# Tuning a nanobody against the helices of a DUF465 protein

The target is a DUF465 domain-containing protein from Burkholderiaceae, and the binder is a 126-residue nanobody. All structures and binding effects here are model predictions, and none should be taken as an experimental result.

Target sequence: MQKGKTLRDVVILDRYIAEREAELQRLEQAARAQPGGDDNRANPMLASLRQAIYVLRARREVLGGTLKGS

Starting nanobody: QVQLVESGGGLVQAGGSLRLSCAVSGRTFGNSAVGWFRQAPGKEREFVATISWSGGSTLYADSVKGRFTISRDTAKNMVFLQMNSLKIEDTALYYCAVFVGGGGRLYPSDLFYVYWGQGTQVTVSS

Co-folded model of the target and the binder:
């Protein structure tokens, strides 16, 4: 049993991680295609998003057995 | 990189008031939210309040509704927690935290808050 967490929270977390990963892919593609200009603004936002996904994935791994049987 | 610094904690008598501040530096992404959590010795960390950055929507734990007010100043990158009618049970280390993204939804679970401050102590005495 997960302390302080529900199966609903885990399902919502999975959806949230997937959405953030898709968003990161789109932003990374846009940054590679840019000739310059706004790269500095995109890069700090990319760094924050990468760190958030890394942390959320680590948390999900700890919780990962709860949805495997579904 | 997002960094958070809490301030405004201290010792206050029951029935009194205190205002916590959270300075947010660095860039956040999308529809971020800033929340307050607290942890008393020997207890699990619990949700207190959260506010969406862009829209200003709020969510409170039932234990603080009507007594605590969360607000933000987007120009100064600050979030505040006004705590009125303080009880001894409000004694805890208070943390602010950032939830990055989420499409405008507010979540009372610490699972979603990625960046955390070091905390500021609030002690309520009789």
């Amino acid at each position: 049993m997960q302390k302080g967490k529900t199966l609903r929270d885990v399902v919502i977390l999975d959806r949230y991680i997937a959405e953030r990963e898709a968003e990161l892919q789109r932003l990374e593609q846009a940054a590679r295609a840019q000739p310059g200009g706004d790269d500095n603004r995109a890069n700090p936002m990319l760094a924050s998003l990468r760190q958030a996904i890394y942390v959320l994935r680590a948390r999900r791994e700890v919780l990962g057995g709860t949805l495997k049987g579904s | 990189q997002v960094q958070l610094v809490e301030s405004g904690g201290g010792l206050v008598q029951a029935g009194g008031s205190l205002r916590l501040s959270c300075a947010v530096s660095g860039r956040t992404f999308g529809n971020s939210a800033v929340g307050w959590f607290r942890q008393a010795p020997g207890k699990e960390r619990e949700f207190v309040a959260t506010i969406s950055w862009s829209g200003g929507s709020t969510l409170y734990a039932d234990s603080v509704k009507g007594r605590f007010t969360i607000s933000r100043d987007t120009a100064k990158n600050m979030v505040f927690l006004q705590m009125n009618s303080l009880k001894i049970e409000d004694t805890a280390l208070y943390y602010c935290a950032v939830f990055v993204g989420g499409g405008g939804r507010l979540y009372p679970s610490d699972l979603f808050y990625v960046y955390w401050g070091q905390g500021t102590q609030v002690t309520v005495s009789s």

Residues are numbered sequentially along each chain, without an antibody numbering scheme.

The starting design sits against the target's helices, mostly through its CDR3 loop. Binder residues Phe99, Tyr107, Leu111 and Phe112 cover a stretch that includes target Asp9, Ile12, Leu13 and Tyr16. Binder Val114 rests on target Ala52, Val55 and Leu56, while the backbones of Leu111 and Tyr113 hydrogen bond to target Arg59. From CDR1, Arg27 and Phe29 reach the area around target Pro44 and Met45.

Each trial mutates the nanobody and is compared with the baseline, the best design so far.

## 1. Tyr113 to Asp and Val114 to Phe

Together, these CDR3 mutations are predicted to be damaging. Tyr113 had a backbone hydrogen bond to target Arg59, and Val114 lay against Ala52, Val55 and Leu56. The variant has no reliable pose. Losing a ring at 113 or crowding the helix at 114 could be responsible.

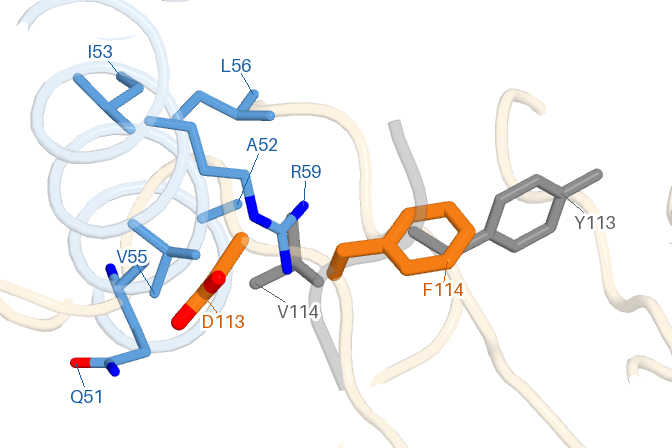
Tyr113 to Asp and Val114 to Phe, overlaid on the earlier pose near target Ala52, Val55, Leu56 and Arg59, with old side chains gray, new ones orange and target residues blue. Throughout, dashed lines are the polar contacts of just the one model drawn; the text follows the consensus of the predictions, so the two can differ.

## 2. Gly101 to Pro

This mutation is predicted to be tolerated, with essentially no change. Glycine only grazes target Tyr16, and proline grazes Tyr16 and Arg20. The loop seems to accept a stiffer backbone here, but the baseline stays.

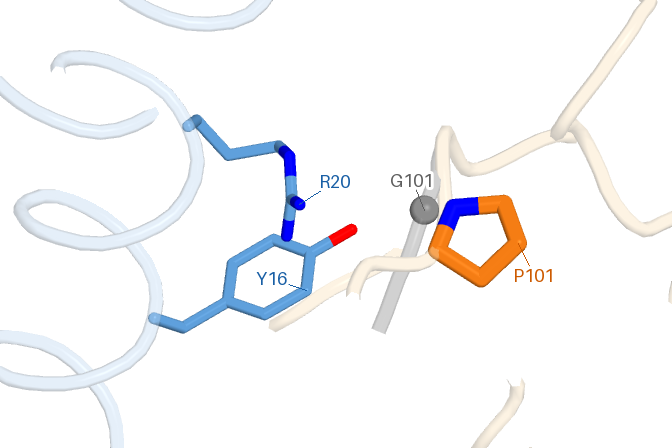
Gly101 to Pro, with target Tyr16 and Arg20.

## 3. Tyr113 to Phe

Removing this hydroxyl is predicted to be tolerated, and the baseline is unchanged. Tyrosine bonds to target Arg59 through its backbone, so the hydroxyl may be dispensable. The variant's pose is too uncertain to confirm that the bond survives.

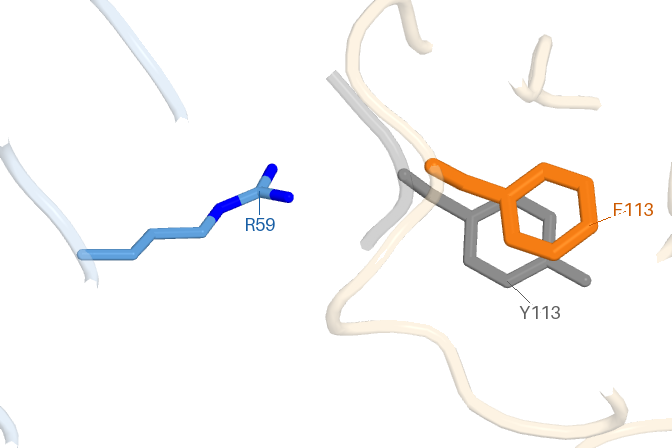
Tyr113 to Phe, with target Arg59.

## 4. Phe99 to Glu

Glutamate is predicted to be strongly advantageous and joins the baseline. Phenylalanine simply leaned on target Tyr16. Glutamate keeps that contact and adds a hydrogen bond, a natural pairing for a carboxylate and a tyrosine. Nearby, binder Val100 gains contact with target Leu49, and the Gly101 backbone bonds to Arg20, suggesting that the loop settles better as a whole.

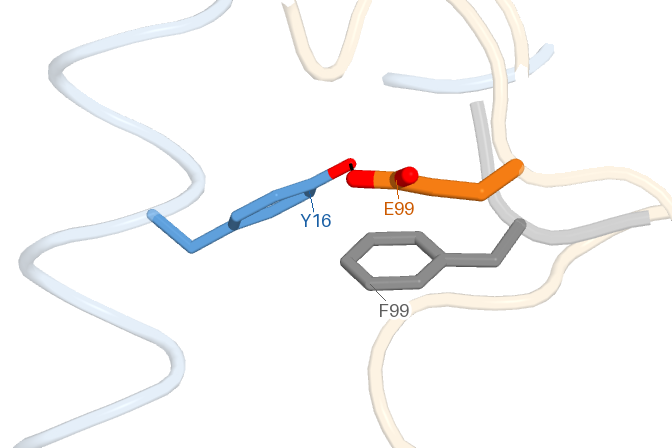
Phe99 to Glu, with target Tyr16.

## 5. Val114 to Leu

The prediction for this mutation is damaging. Leucine still touches target Ala52 and Val55 but loses Leu56. Binder Val100 also comes away from target Leu49, and Tyr115 from Gln51. New contacts, including a salt bridge from binder Arg105 to target Glu19, do not compensate. The longer side chain probably fits this surface less snugly, and valine stays.

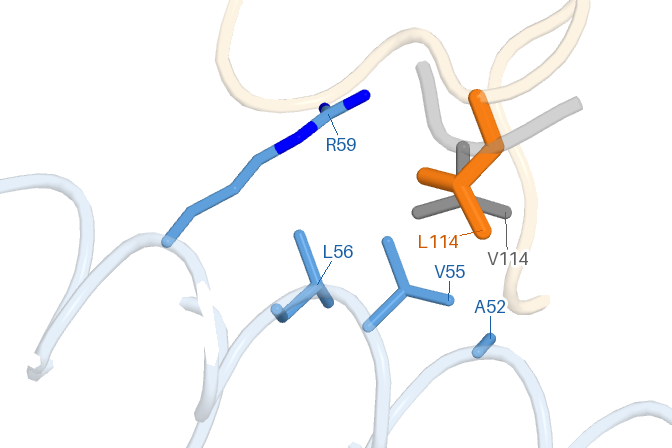
Val114 to Leu, with target Ala52, Val55, Leu56 and Arg59.

## 6. Tyr113 to Leu

Leucine here is predicted to be severely damaging. No dependable pose shows what becomes of the backbone bond to target Arg59. Since phenylalanine was tolerated on the starting design, an aromatic ring may help hold the loop in shape.

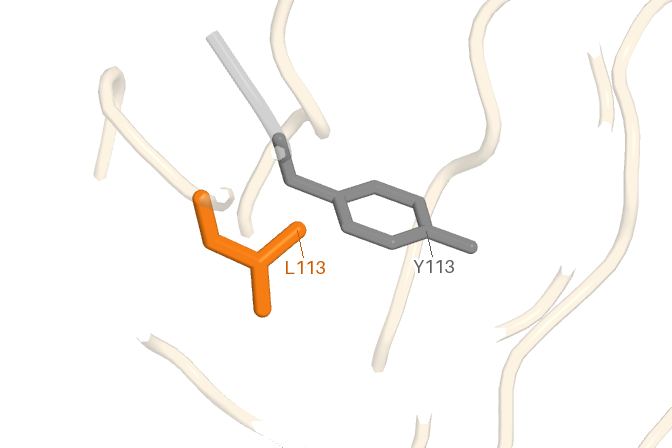
Tyr113 to Leu, with no target residue close enough to be drawn.

## 7. Gly101 to Ala

The added methyl group is predicted to be tolerated, making little difference. Alanine keeps glycine's backbone hydrogen bond to target Arg20, which needs no particular side chain. The baseline retains glycine.

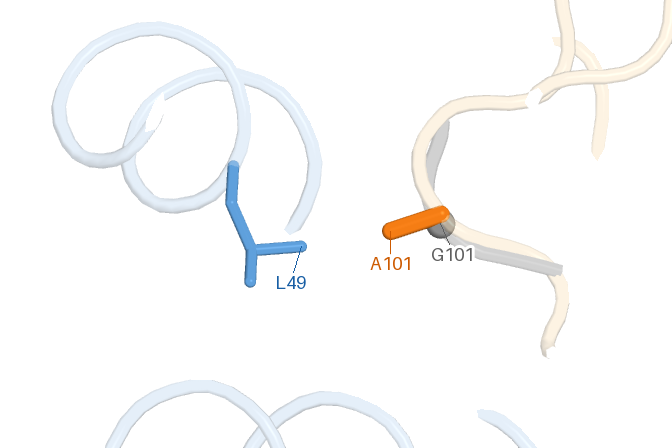
Gly101 to Ala, with target Leu49.

## 8. Asp110 to Tyr

This swap is predicted to be advantageous and is carried forward. Aspartate only brushed target Arg59, and tyrosine brushes both Lys5 and Arg59. Such light contacts do not explain the gain.

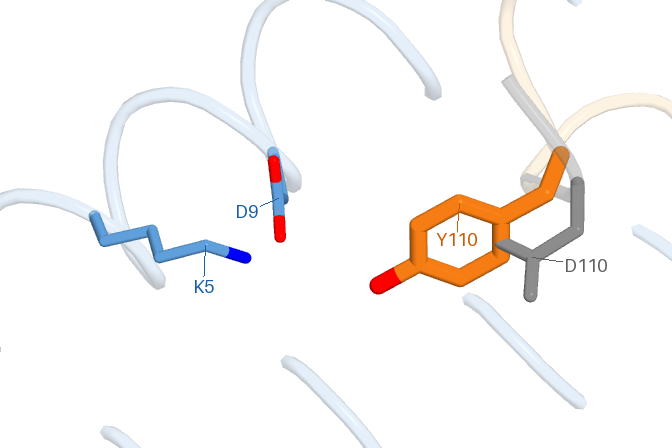
Asp110 to Tyr, with target Lys5 and Asp9.

## 9. Val100 to Gln and Leu111 to Asp

A heavily damaging effect is predicted for this pair. Val100 sat against target Leu49 and Ala52, while Leu111 touched Asp9 and Ile12 and made a backbone bond to Arg59. The variant cannot be placed with confidence. Both mutations make hydrophobic contact residues polar, and Asp111 could repel target Asp9, but their effects cannot be separated.

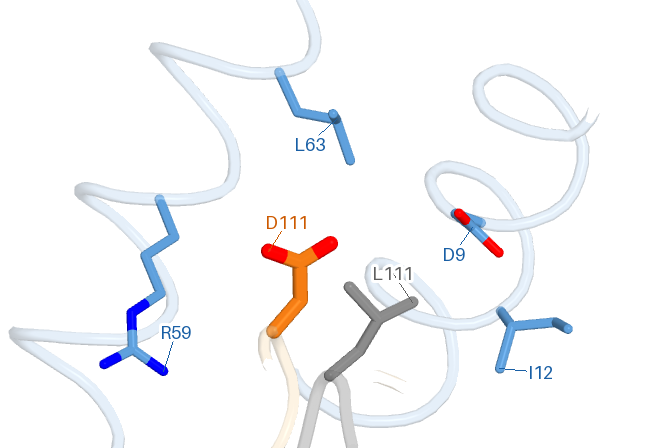
Leu111 to Asp, with target Asp9, Ile12, Arg59 and Leu63.

## 10. Glu99 to Phe

Restoring the original residue is predicted to be very damaging. The variant has no trustworthy pose, and phenylalanine cannot supply glutamate's side-chain hydrogen bond to target Tyr16. The preference for glutamate thus holds with Tyr110 present.

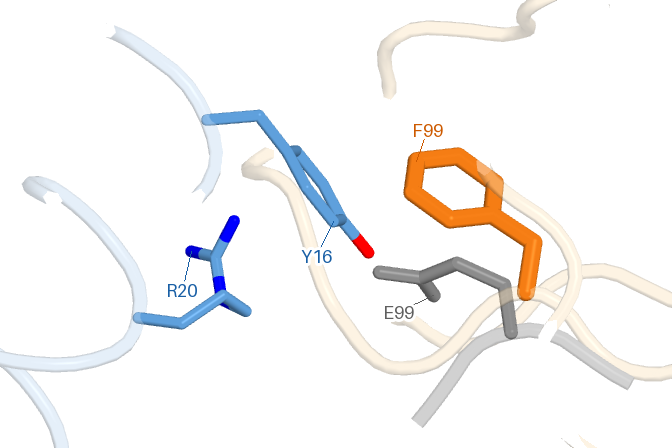
Glu99 to Phe, with target Tyr16 and Arg20.

## 11. Ser109 to Ala

This small mutation is predicted to be damaging. Serine makes glancing contact with target Ile12, and alanine has no consistent target contact. That difference explains little, though the serine hydroxyl might support the loop's own structure.

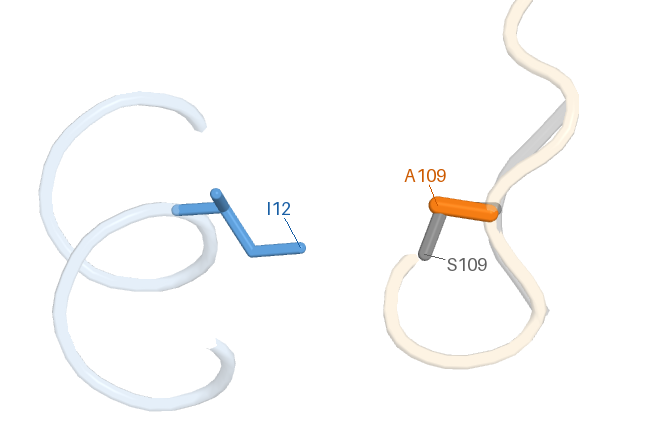
Ser109 to Ala, with target Ile12.

## 12. Val114 to Asp

Aspartate is predicted to be severely damaging. Valine's contacts with target Ala52, Val55 and Leu56 are all hydrophobic, and the variant finds no convincing pose. Burying a charge there would probably be costly. Together with the leucine result, this suggests that both size and hydrophobicity matter.

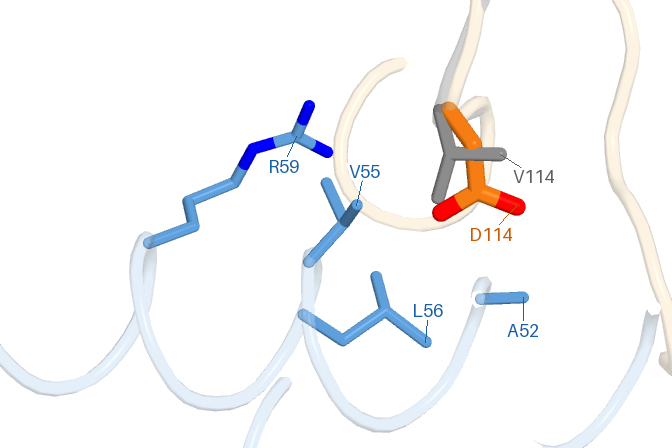
Val114 to Asp, overlaid on the earlier pose beside target Ala52, Val55, Leu56 and Arg59.

## 13. Gly101 to Pro and Gly103 to Ser

The combination is predicted to be advantageous and becomes the baseline. Pro101 keeps the backbone bond to target Arg20 and now nestles against Met45, Ser48 and Leu49, while binder Val100 gives up Leu49 and Ala52. Position 103, which skimmed Arg20, now skims Tyr16 too. Binder Gly102 gains a backbone bond to Arg20, and Leu111 adds packing against Leu13 and Arg59.

Replacing glycines may steady the loop. Proline alone was neutral before Glu99 and Tyr110 arrived, and serine is untested alone, so neither can take the credit.

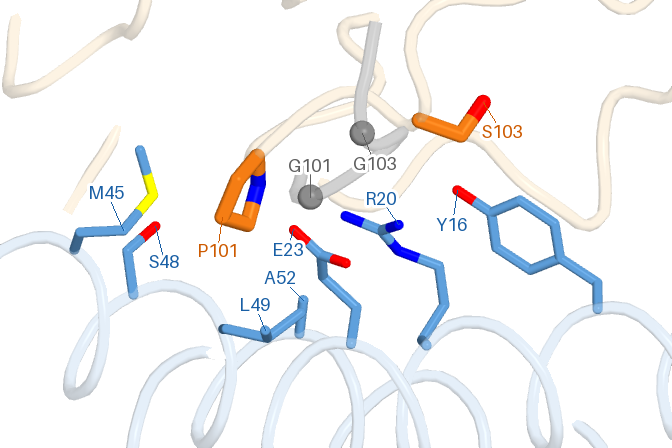
Gly101 to Pro and Gly103 to Ser, with target residues including Tyr16, Arg20, Met45, Ser48 and Leu49.

## 14. Phe29 to Trp

Enlarging this CDR1 ring is predicted to be strongly damaging. Phenylalanine lay against target Pro44, Met45 and Ser48, and tryptophan lets go of Pro44. Binder Arg27 loses Pro44 as well, and Pro101 loses Met45 and Ser48. The bulkier ring seems to displace its neighbors.

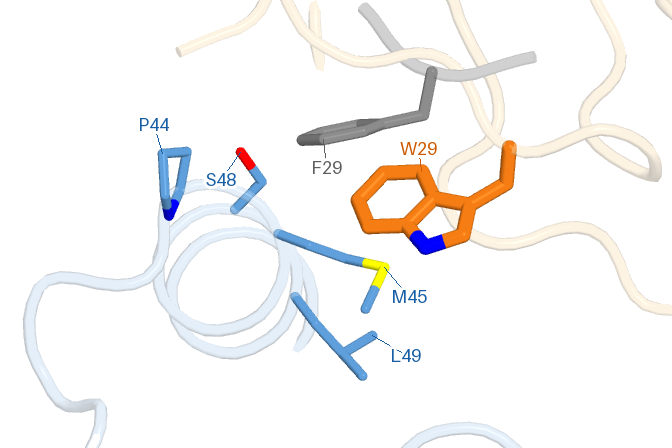
Phe29 to Trp, with target Pro44, Met45, Ser48 and Leu49.

## 15. Glu99 to Asp

Shortening this side chain is predicted to be highly damaging. Aspartate has the same charge but loses both the hydrogen bond and the packing with target Tyr16. Although binder Ser103 now meets Tyr16, Phe29 and Pro101 lose target Met45, and the salt bridge from framework Glu44 to target Lys5 disappears. Reach appears to matter along with the carboxylate.

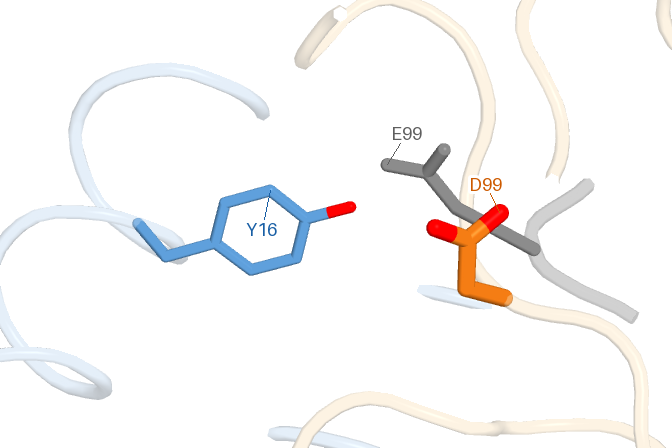
Glu99 to Asp, with target Tyr16.

## 16. Phe112 to Leu and Tyr115 to Phe

These mutations are predicted to be very damaging in combination. Phe112 spanned target Ile12, Leu13 and Tyr16, whereas leucine reaches only Tyr16. Binder Leu111 also loses Ile12 and Leu13, and Phe29 loses Ser48. Position 115 trades a faint touch on target Gln51 for contact with Ser48, and binder Arg105 forms a salt bridge with Glu19. Thinner hydrophobic coverage is a plausible cause, though neither mutation is isolated.

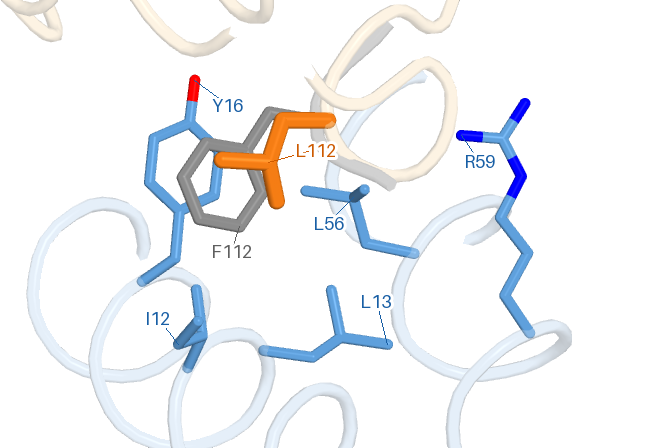
Phe112 to Leu, with target Ile12, Leu13, Tyr16, Leu56 and Arg59.

## The final design and what the target wants

The best design comes from trial 13 and carries Phe99 to Glu, Gly101 to Pro, Gly103 to Ser and Asp110 to Tyr. It is predicted to be far better than the start, with moderate confidence in the modelled interface.

Final nanobody: QVQLVESGGGLVQAGGSLRLSCAVSGRTFGNSAVGWFRQAPGKEREFVATISWSGGSTLYADSVKGRFTISRDTAKNMVFLQMNSLKIEDTALYYCAVEVPGSGRLYPSYLFYVYWGQGTQVTVSS

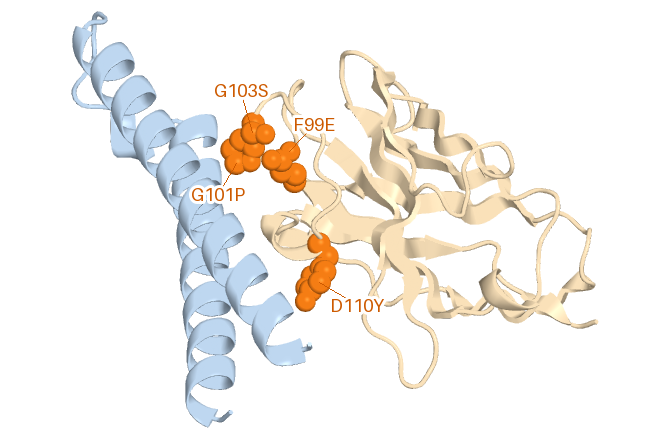
The final complex, with the target pale blue, the binder pale orange and the side chains that differ from the start as orange spheres.

The predictions favor a glutamate at binder position 99, long enough to hydrogen bond to target Tyr16. Around it they favor well-fitted hydrophobic residues: Leu111 and Phe112 over target Ile12 and Leu13, a compact Val114 against Ala52 and Val55, and Phe29 beside Pro44 and Met45.

Target Arg20 and Arg59 are held by the binder's backbone, at positions 101 and 102 and at 111 and 113 respectively. The predictions also favor Pro101 paired with Ser103, an aromatic residue at 113, and Ser109 and Tyr110, although contacts say little about these last two.

The substitutions to avoid are aspartate or phenylalanine at 99, leucine or aspartate at 114, leucine at 113, alanine at 109 and tryptophan at 29. Making 100 and 111 polar together also fares poorly, as does trimming 112 and 115 together. On this target, even a chemically similar replacement can be predicted to bind much worse if its size does not fit.